Target, the C-terminal domain-containing protein of the bacterial activator of Hsp90 ATPase homologue 1/2-like family: MPGERRVDESPSGGGGSVLPLRRPPIRQSTTVRSDLDHVFTTFVRTIGVWWPLQPMSIGGDRARTVTIDEYTGGRVFETWDDGTTAEWGRLAVWEPPNRFVMSWLNTPEPTEVELAFTSLGPALTRVSVEHRGWERLSEDQLREDCAAPGGYSSGAYSNGWAAALAASVAVIESTLT

Starting minibinder: SKLEKQIDKFIDVILELVKEKKEHSEEYKEGYISKEELKKRVDQAEKEGILAIEYLAEFLKSQ

A model of the two together, with the target as the first chain:
């Protein structure tokens, strides 16, 4: 997802000459067989292990890990083989163990991602993603960034979030503490 | 009380899942998602609801 943007993201500024249509957020969810605190903490601290950096990264084969600075205003960024960092966004909301919200800068206009964690039981946690702000993108921008069939809500971004959540389950459930 | 808190959590989860299913249905009607994608999302929400019900049932039996 971060590495799916085309180069040269110089968006043209435009006035509000057309009222934007509603564009629903991408919503994906999964369940993890562990308690809320463990799922939240492990999700955040092992993202560099489970996030599918190939192909979902800015640096491609140079990307080695992902880090979340765990505070409001903290960065979310990938680190490459030479130590260079590329920022995905920053935390607008940091409310452990329940949720965090980050800006998502790898779209032609900034979008926003919310991760929410809900206890369904003492050893069962729901993890949900809401990726919103698609109204800011033009149809051409959506076509370029969501080129896979199904558009943004049924295409590459939605499928990418589903894959990332699935990868997180495998790692979190294997790292009980 | 622990019982009241667990029931409140269950109710909140179910209400959120119902709300999400309604939103998915509207997105399908408006042409934003395919029928196949709608089915996937509804099936996931129903799976999560079943898991929540099973937890509540086990909790109540342990009281």
């Amino acid at each position: 997802m971060p590495g799916e943007r085309r180069v040269d993201e110089s968006p043209s500024g435009g006035g509000g000459s057309v009222l934007p249509l509603r564009r629903p957020p991408i919503r994906q969810s999964t369940t993890v067989r562990s308690d809320l605190d463990h799922v939240f903490t492990t999700f955040v601290r092992t993202i560099g292990v489970w996030w599918p950096l190939q192909p979902m990264s800015i640096g491609g084969d140079r990307a080695r890990t992902v880090t979340i600075d765990e505070y409001t205003g903290g960065r979310v960024f990938e680190t490459w083989d030479d130590g260079t960092t590329a920022e995905w966004g920053r935390l607008a909301v940091w409310e452990p163990p329940n949720r965090f919200v980050m800006s998502w800068l790898n779209t032609p206009e900034p979008t926003e991602v919310e991760l929410a964690f809900t206890s369904l039981g003492p050893a069962l946690t729901r993890v949900s993603v809401e990726h919103r702000g698609w109204e800011r993108l033009s149809e051409d921008q959506l076509r370029e960034d969501c080129a896979a069939p199904g558009g943004y809500s049924s295409g590459a971004y939605s499928n990418g979030w589903a894959a990332a959540l699935a990868a997180s389950v495998a790692v979190i459930e294997s790292t009980l503490t | 009380s622990k019982l009241e808190k667990q029931i409140d959590k269950f109710i909140d989860v179910i209400l959120e899942l119902v709300k999400e299913k309604k939103e998915h249905s509207e997105e399908y009607k408006e042409g934003y998602i395919s029928k196949e994608e709608l089915k996937k999302r509804v099936d996931q929400a129903e799976k999560e609801g079943i898991l929540a019900i099973e937890y509540l049932a086990e909790f109540l039996k342990s009281q």

All structures and binding effects described here were computed, and none was measured.

## Variant 1: H24→Y

With H24→Y, the binder was predicted to bind better. Both histidine and tyrosine packed against the target's R27. The larger ring may have suited the flat guanidinium group, but the unchanged contacts did not establish why. This variant became the current lead.

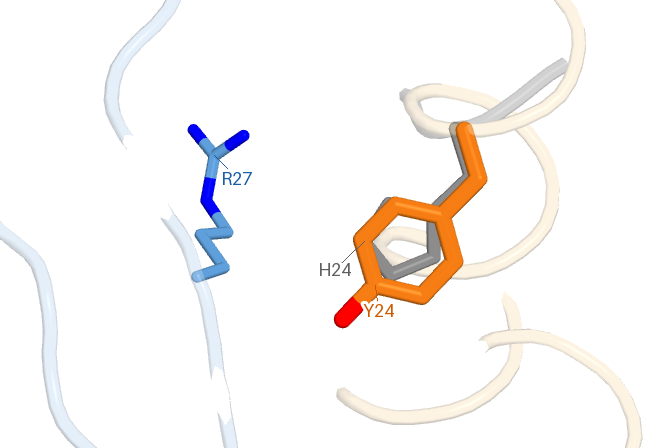
H24→Y beside target R27, with the old side chain in gray, the new one in orange and target residues in blue. These views use one predicted model apiece and draw its polar contacts as dashes; the text goes by what most predictions agree on, which may be fewer bonds.

## Variant 2: E20→S

The computed effect of E20→S on affinity was severely detrimental. Glutamate had formed a salt bridge with the target's R126, and with serine no reliable binding pose emerged. A short, neutral side chain presumably could not replace that charge pairing. E20 was kept.

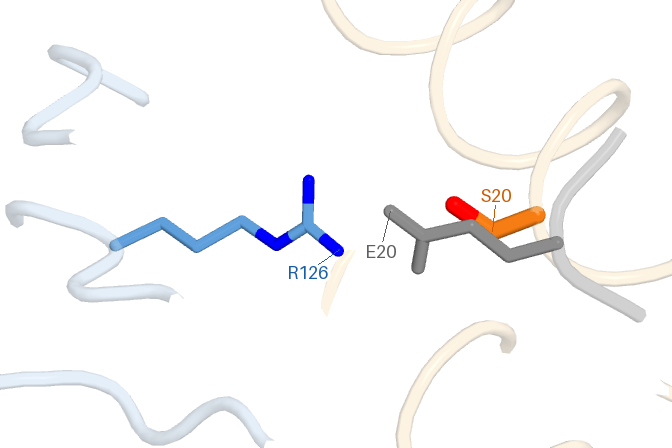
E20→S and target R126.

## Variant 3: V13→F

Under V13→F, the modelled interaction was strongly favoured. Valine had packed only on target L120, whereas phenylalanine also reached T31 and R126, suggesting that the ring covered more of the strand surface.

Elsewhere, binder Q6 gained a hydrogen bond to the L120 backbone, K40 gained one to target N159, and E48 packed on target S29. Binder E23 lost its salt bridge to R27, and Y24 its packing there. The mutation joined H24→Y in the current lead.

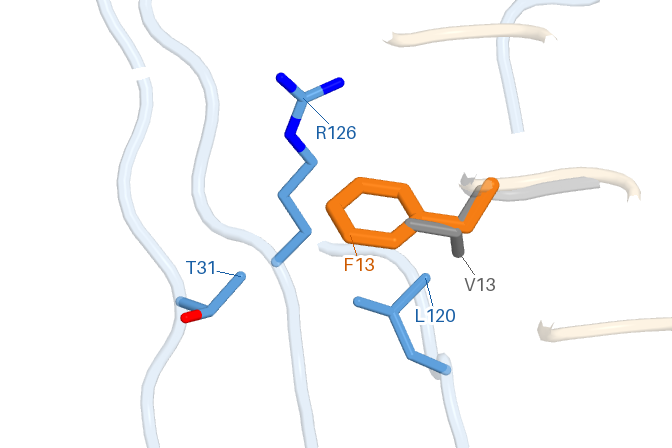
V13→F with target T31, L120 and R126, the old binder overlaid on the new pose.

## Variant 4: L51→T

The L51→T mutant showed greatly diminished predicted binding. Leucine, on the second helix, had rested against target R33, and the variant could not be placed with confidence. Threonine may have lost that packing without offering a charge in return, and its branched shape is also poorly suited to helices. It was dropped.

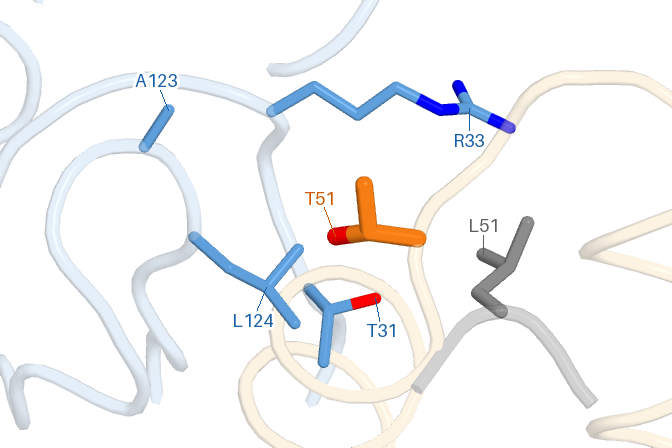
L51→T overlaid on the earlier design's pose, with target T31, R33, A123 and L124.

## Variant 5: Y55→F

Given Y55→F, the model expected essentially unaltered binding. Tyrosine had packed on target G121, A123 and L124 and hydrogen-bonded to the A123 backbone. Phenylalanine gave up the bond but kept the packing and added P122, while binder F13 lost contact with T31. The ring seemed to matter more than its hydroxyl. The current lead stayed as it was.

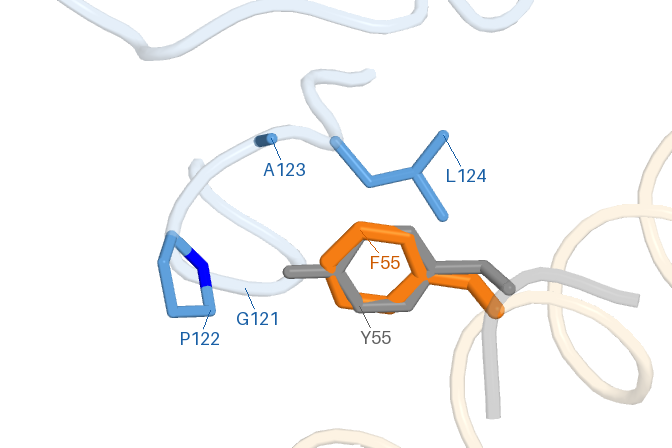
Y55→F with target G121, P122, A123 and L124.

## Variant 6: E27→K

Introducing E27→K resulted in a predicted loss of binding. Glutamate had packed on target P24, whereas lysine put a positive charge near target R27, probably causing repulsion. Binder L51 gained packing on T31, but Y32 and S34 lost their backbone hydrogen bonds to target S153 and S154, respectively, and E37 came away from S154. E27 was retained.

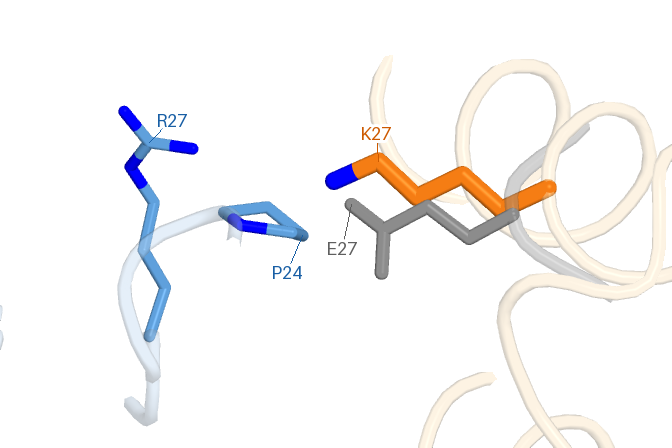
E27→K with target P24 and R27.

## Variant 7: I33→T

For I33→T, no real effect on affinity was expected. In the binder's loop, isoleucine had packed on target S153, while threonine only grazed S153 and S154. Binder Y32 gained packing on target R22, which may have offset a small loss. The mutation was not adopted.

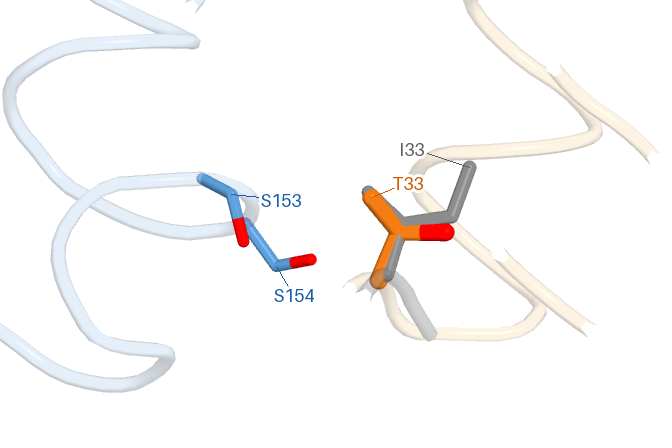
I33→T with target S153 and S154.

## Variant 8: E20→D + E48→D

Under E20→D + E48→D, the computed interaction was strongly disfavoured. Both glutamates had formed salt bridges with target R126, and E48 had also hydrogen-bonded to S29 and packed along S29, T30 and T31. With the aspartates, no dependable pose was found. Charge was conserved, which pointed to side-chain length, but this variant could not separate the two positions. Neither mutation was kept.

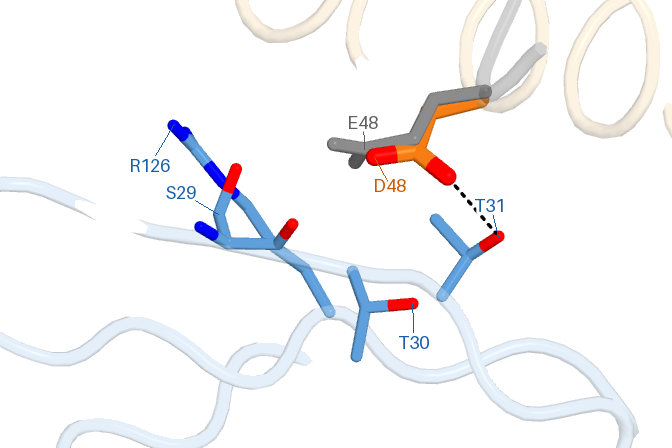
The E48→D mutation with target S29, T30, T31 and R126.

## Variant 9: E48→D

In the E48→D single mutant, modelled binding was sharply diminished. Aspartate kept the hydrogen bond to target S29, the salt bridge with R126 and packing on T31, but no longer packed on S29 or T30. Binder F13 also lost T31, and R41 and Q44 lost hydrogen bonds to target S158 and the S29 backbone, respectively.

The shorter acid may have held its partners at the expense of the surrounding fit. This mutation sufficed for a large predicted loss, leaving the effect of E20→D unresolved. E48 stayed.

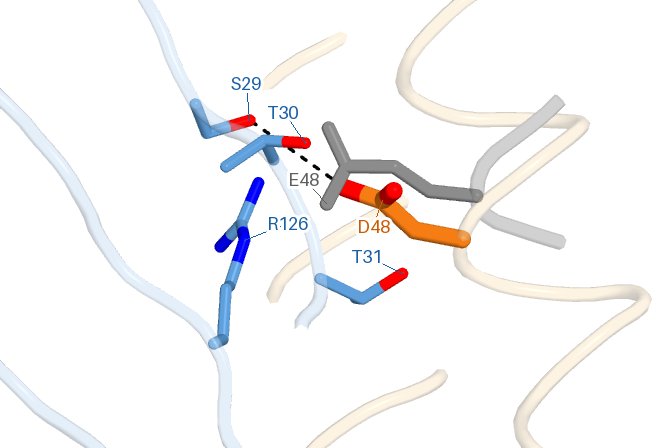
E48→D with target S29, T30, T31 and R126.

## Variant 10: I33→H

Given I33→H, the model expected about the same binding. Histidine gave up the packing on target S153 and found no stable partner. Binder F13 lost T31, and R41 lost a hydrogen bond to the S153 backbone. Together with the threonine result, this suggested that binder position 33 contributed little. The current lead was unchanged.

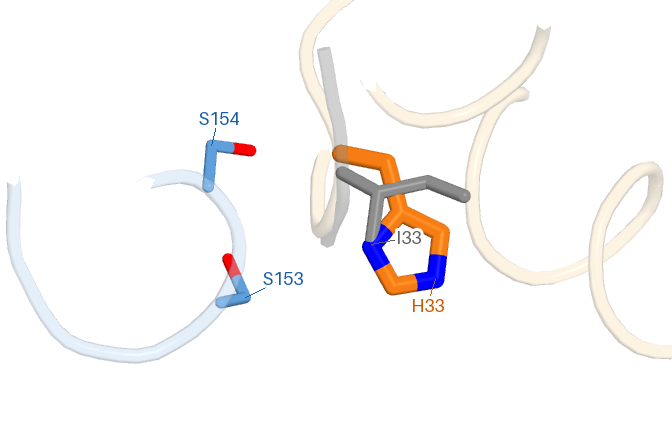
I33→H with target S153 and S154.

## Variant 11: L51→D + Y55→F

Combining L51→D + Y55→F gave a predicted improvement in binding. Where leucine had only packed on target R33, aspartate formed a salt bridge with it and a hydrogen bond to T31. F55 again traded the A123 backbone bond for added packing on P122. Binder F13 lost T31, and Y32 lost its backbone bond to S153.

Since Y55→F alone had been neutral, the aspartate was the likely source of the gain, though it was never tried alone. Unlike threonine, it could pair with the arginine's charge. Both mutations entered the current lead.

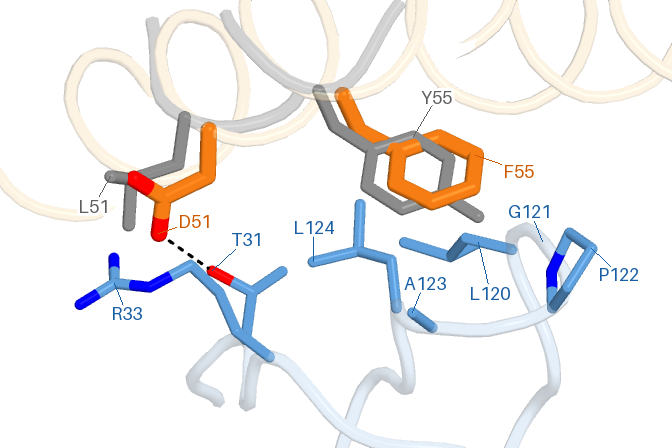
L51→D + Y55→F with target T31, R33 and L120 through L124.

## Variant 12: F59→Y

The expected effect of F59→Y on affinity was negligible. Either ring packed on target P122, and the added hydroxyl found no partner. Binder Y32 regained its backbone bond to S153, with no evident benefit. F59 was kept.

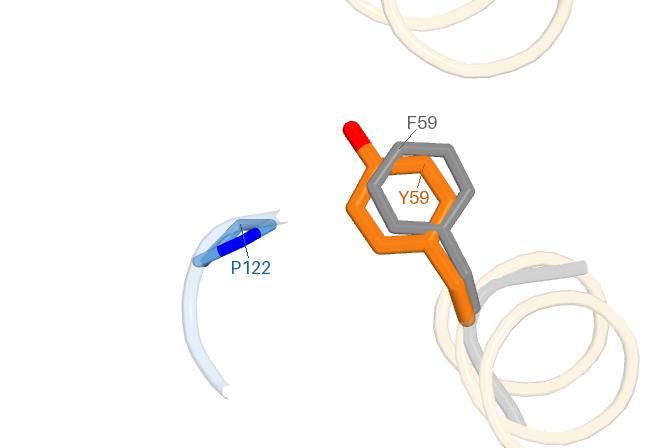
F59→Y and target P122.

## Variant 13: E48→T

Under E48→T, the predicted interaction was heavily disfavoured. Threonine merely brushed target T31, giving up glutamate's hydrogen bond to S29, its strand packing and its salt bridge with R126. Binder R41 also lost its bond to S158, and D51 its salt bridge with R33. Threonine apparently lacked both the reach and the charge for this site, and was discarded.

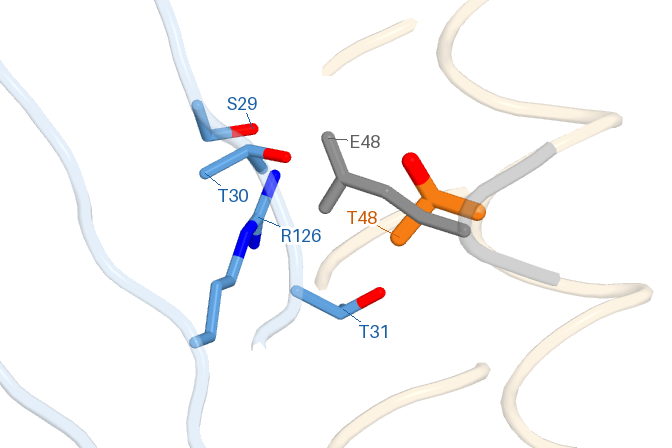
E48→T with target S29, T30, T31 and R126.

## Variant 14: E23→Q

In the E23→Q mutant, computed binding was preserved. Both side chains made only glancing contact with target R27. The salt bridge here had already gone with V13→F, so removing the charge probably cost little. The mutation was not carried forward.

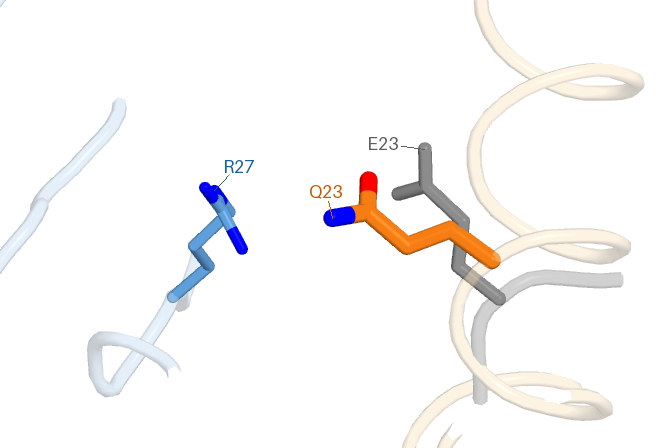
E23→Q and target R27.

## Variant 15: E48→R

Given E48→R, the model expected far weaker binding. Glutamate's contacts with target S29, T30, T31 and R126 gave way to an uncertain pose. Arginine would have put a bulky positive group beside R126, so repulsion and crowding were plausible causes. E48 remained.

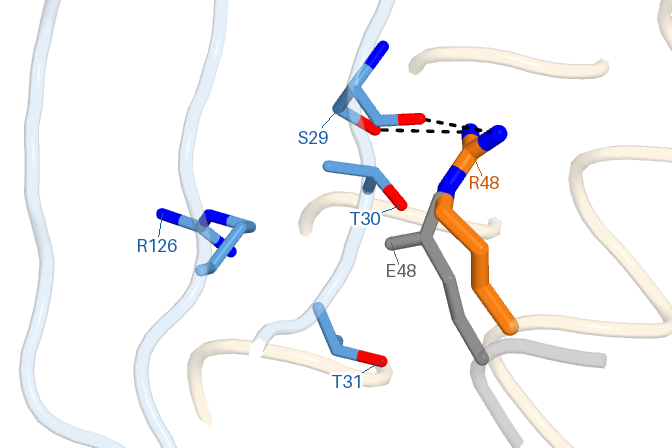
E48→R with target S29, T30, T31 and R126.

## Variant 16: K9→M

With K9→M, the prediction was little change in binding. Lysine had skimmed target S119, L120 and G121, whereas methionine packed on S119 and L120, and binder Y32 recovered its backbone bond to S153. The contacts did not explain why this brought no gain. K9 was retained.

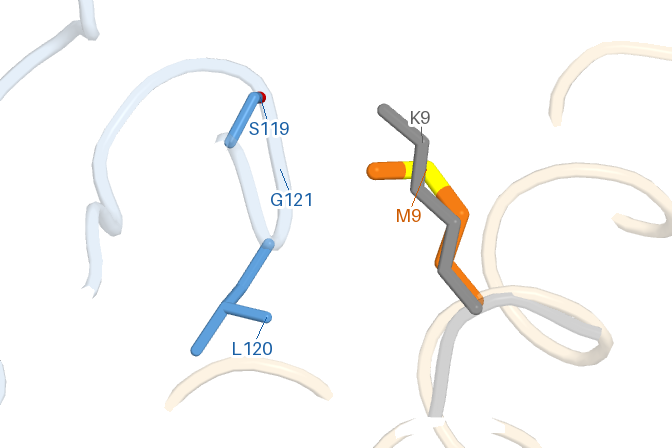
K9→M with target S119, L120 and G121.

## Variant 17: E23→L

For E23→L, no appreciable effect on affinity was expected. Leucine packed on target R27, which glutamate had hardly reached. Binder Y32 gained its backbone bond to S153 but lost its hydrogen bond to the R22 backbone. Like glutamine, leucine suggested a tolerant position, and it was not adopted.

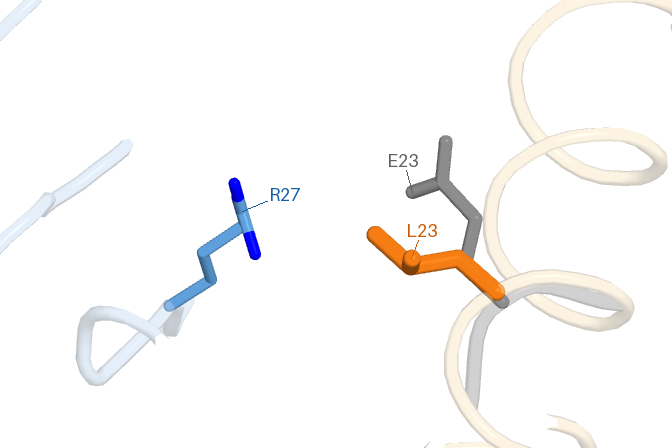
E23→L and target R27.

## Final design

The best design was variant 11, carrying V13→F + H24→Y + L51→D + Y55→F: SKLEKQIDKFIDFILELVKEKKEYSEEYKEGYISKEELKKRVDQAEKEGIDAIEFLAEFLKSQ

It had a confidently modelled interface and was predicted to bind far better than the starting binder.

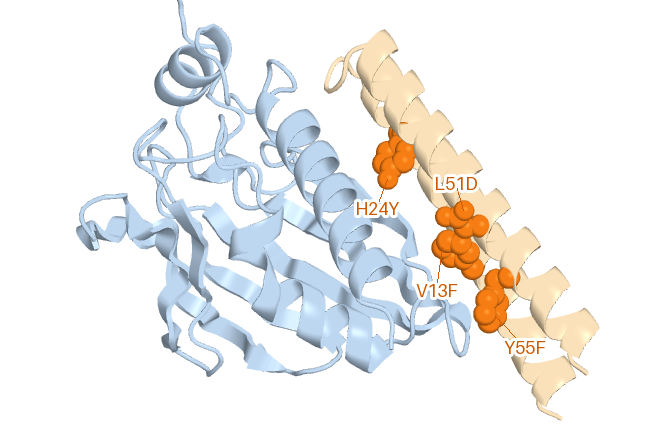
The final complex, with the target in pale blue, the binder in pale orange and side chains that differ from the start as orange spheres.

## What the target wanted

The predictions favoured acidic side chains facing the target's arginines. Binder E48 and E20 paired with R126, D51 with R33, E27 with R27, and E30 with R22, although E30 was never varied. Position 48 appeared to need both the charge and the length of glutamate, which also lay along S29 to T31.

Aromatic rings supplied much of the modelled packing. F13, on target L120 and R126, brought the only large gain, while either phenylalanine or tyrosine served at binder positions 55 and 59, against the G121 to L124 turn. Y24 helped when introduced but later lost its R27 contact. Binder Y32 held target R22 and P24, and Q6, E37, K40, R41 and Q44 added hydrogen bonds, all untested by mutation. Binder positions 9, 23 and 33 tolerated the substitutions tried, without gain.

The predictions argued against positive charge at binder positions 27 and 48, a shorter side chain at 48, serine at 20 and threonine at 51.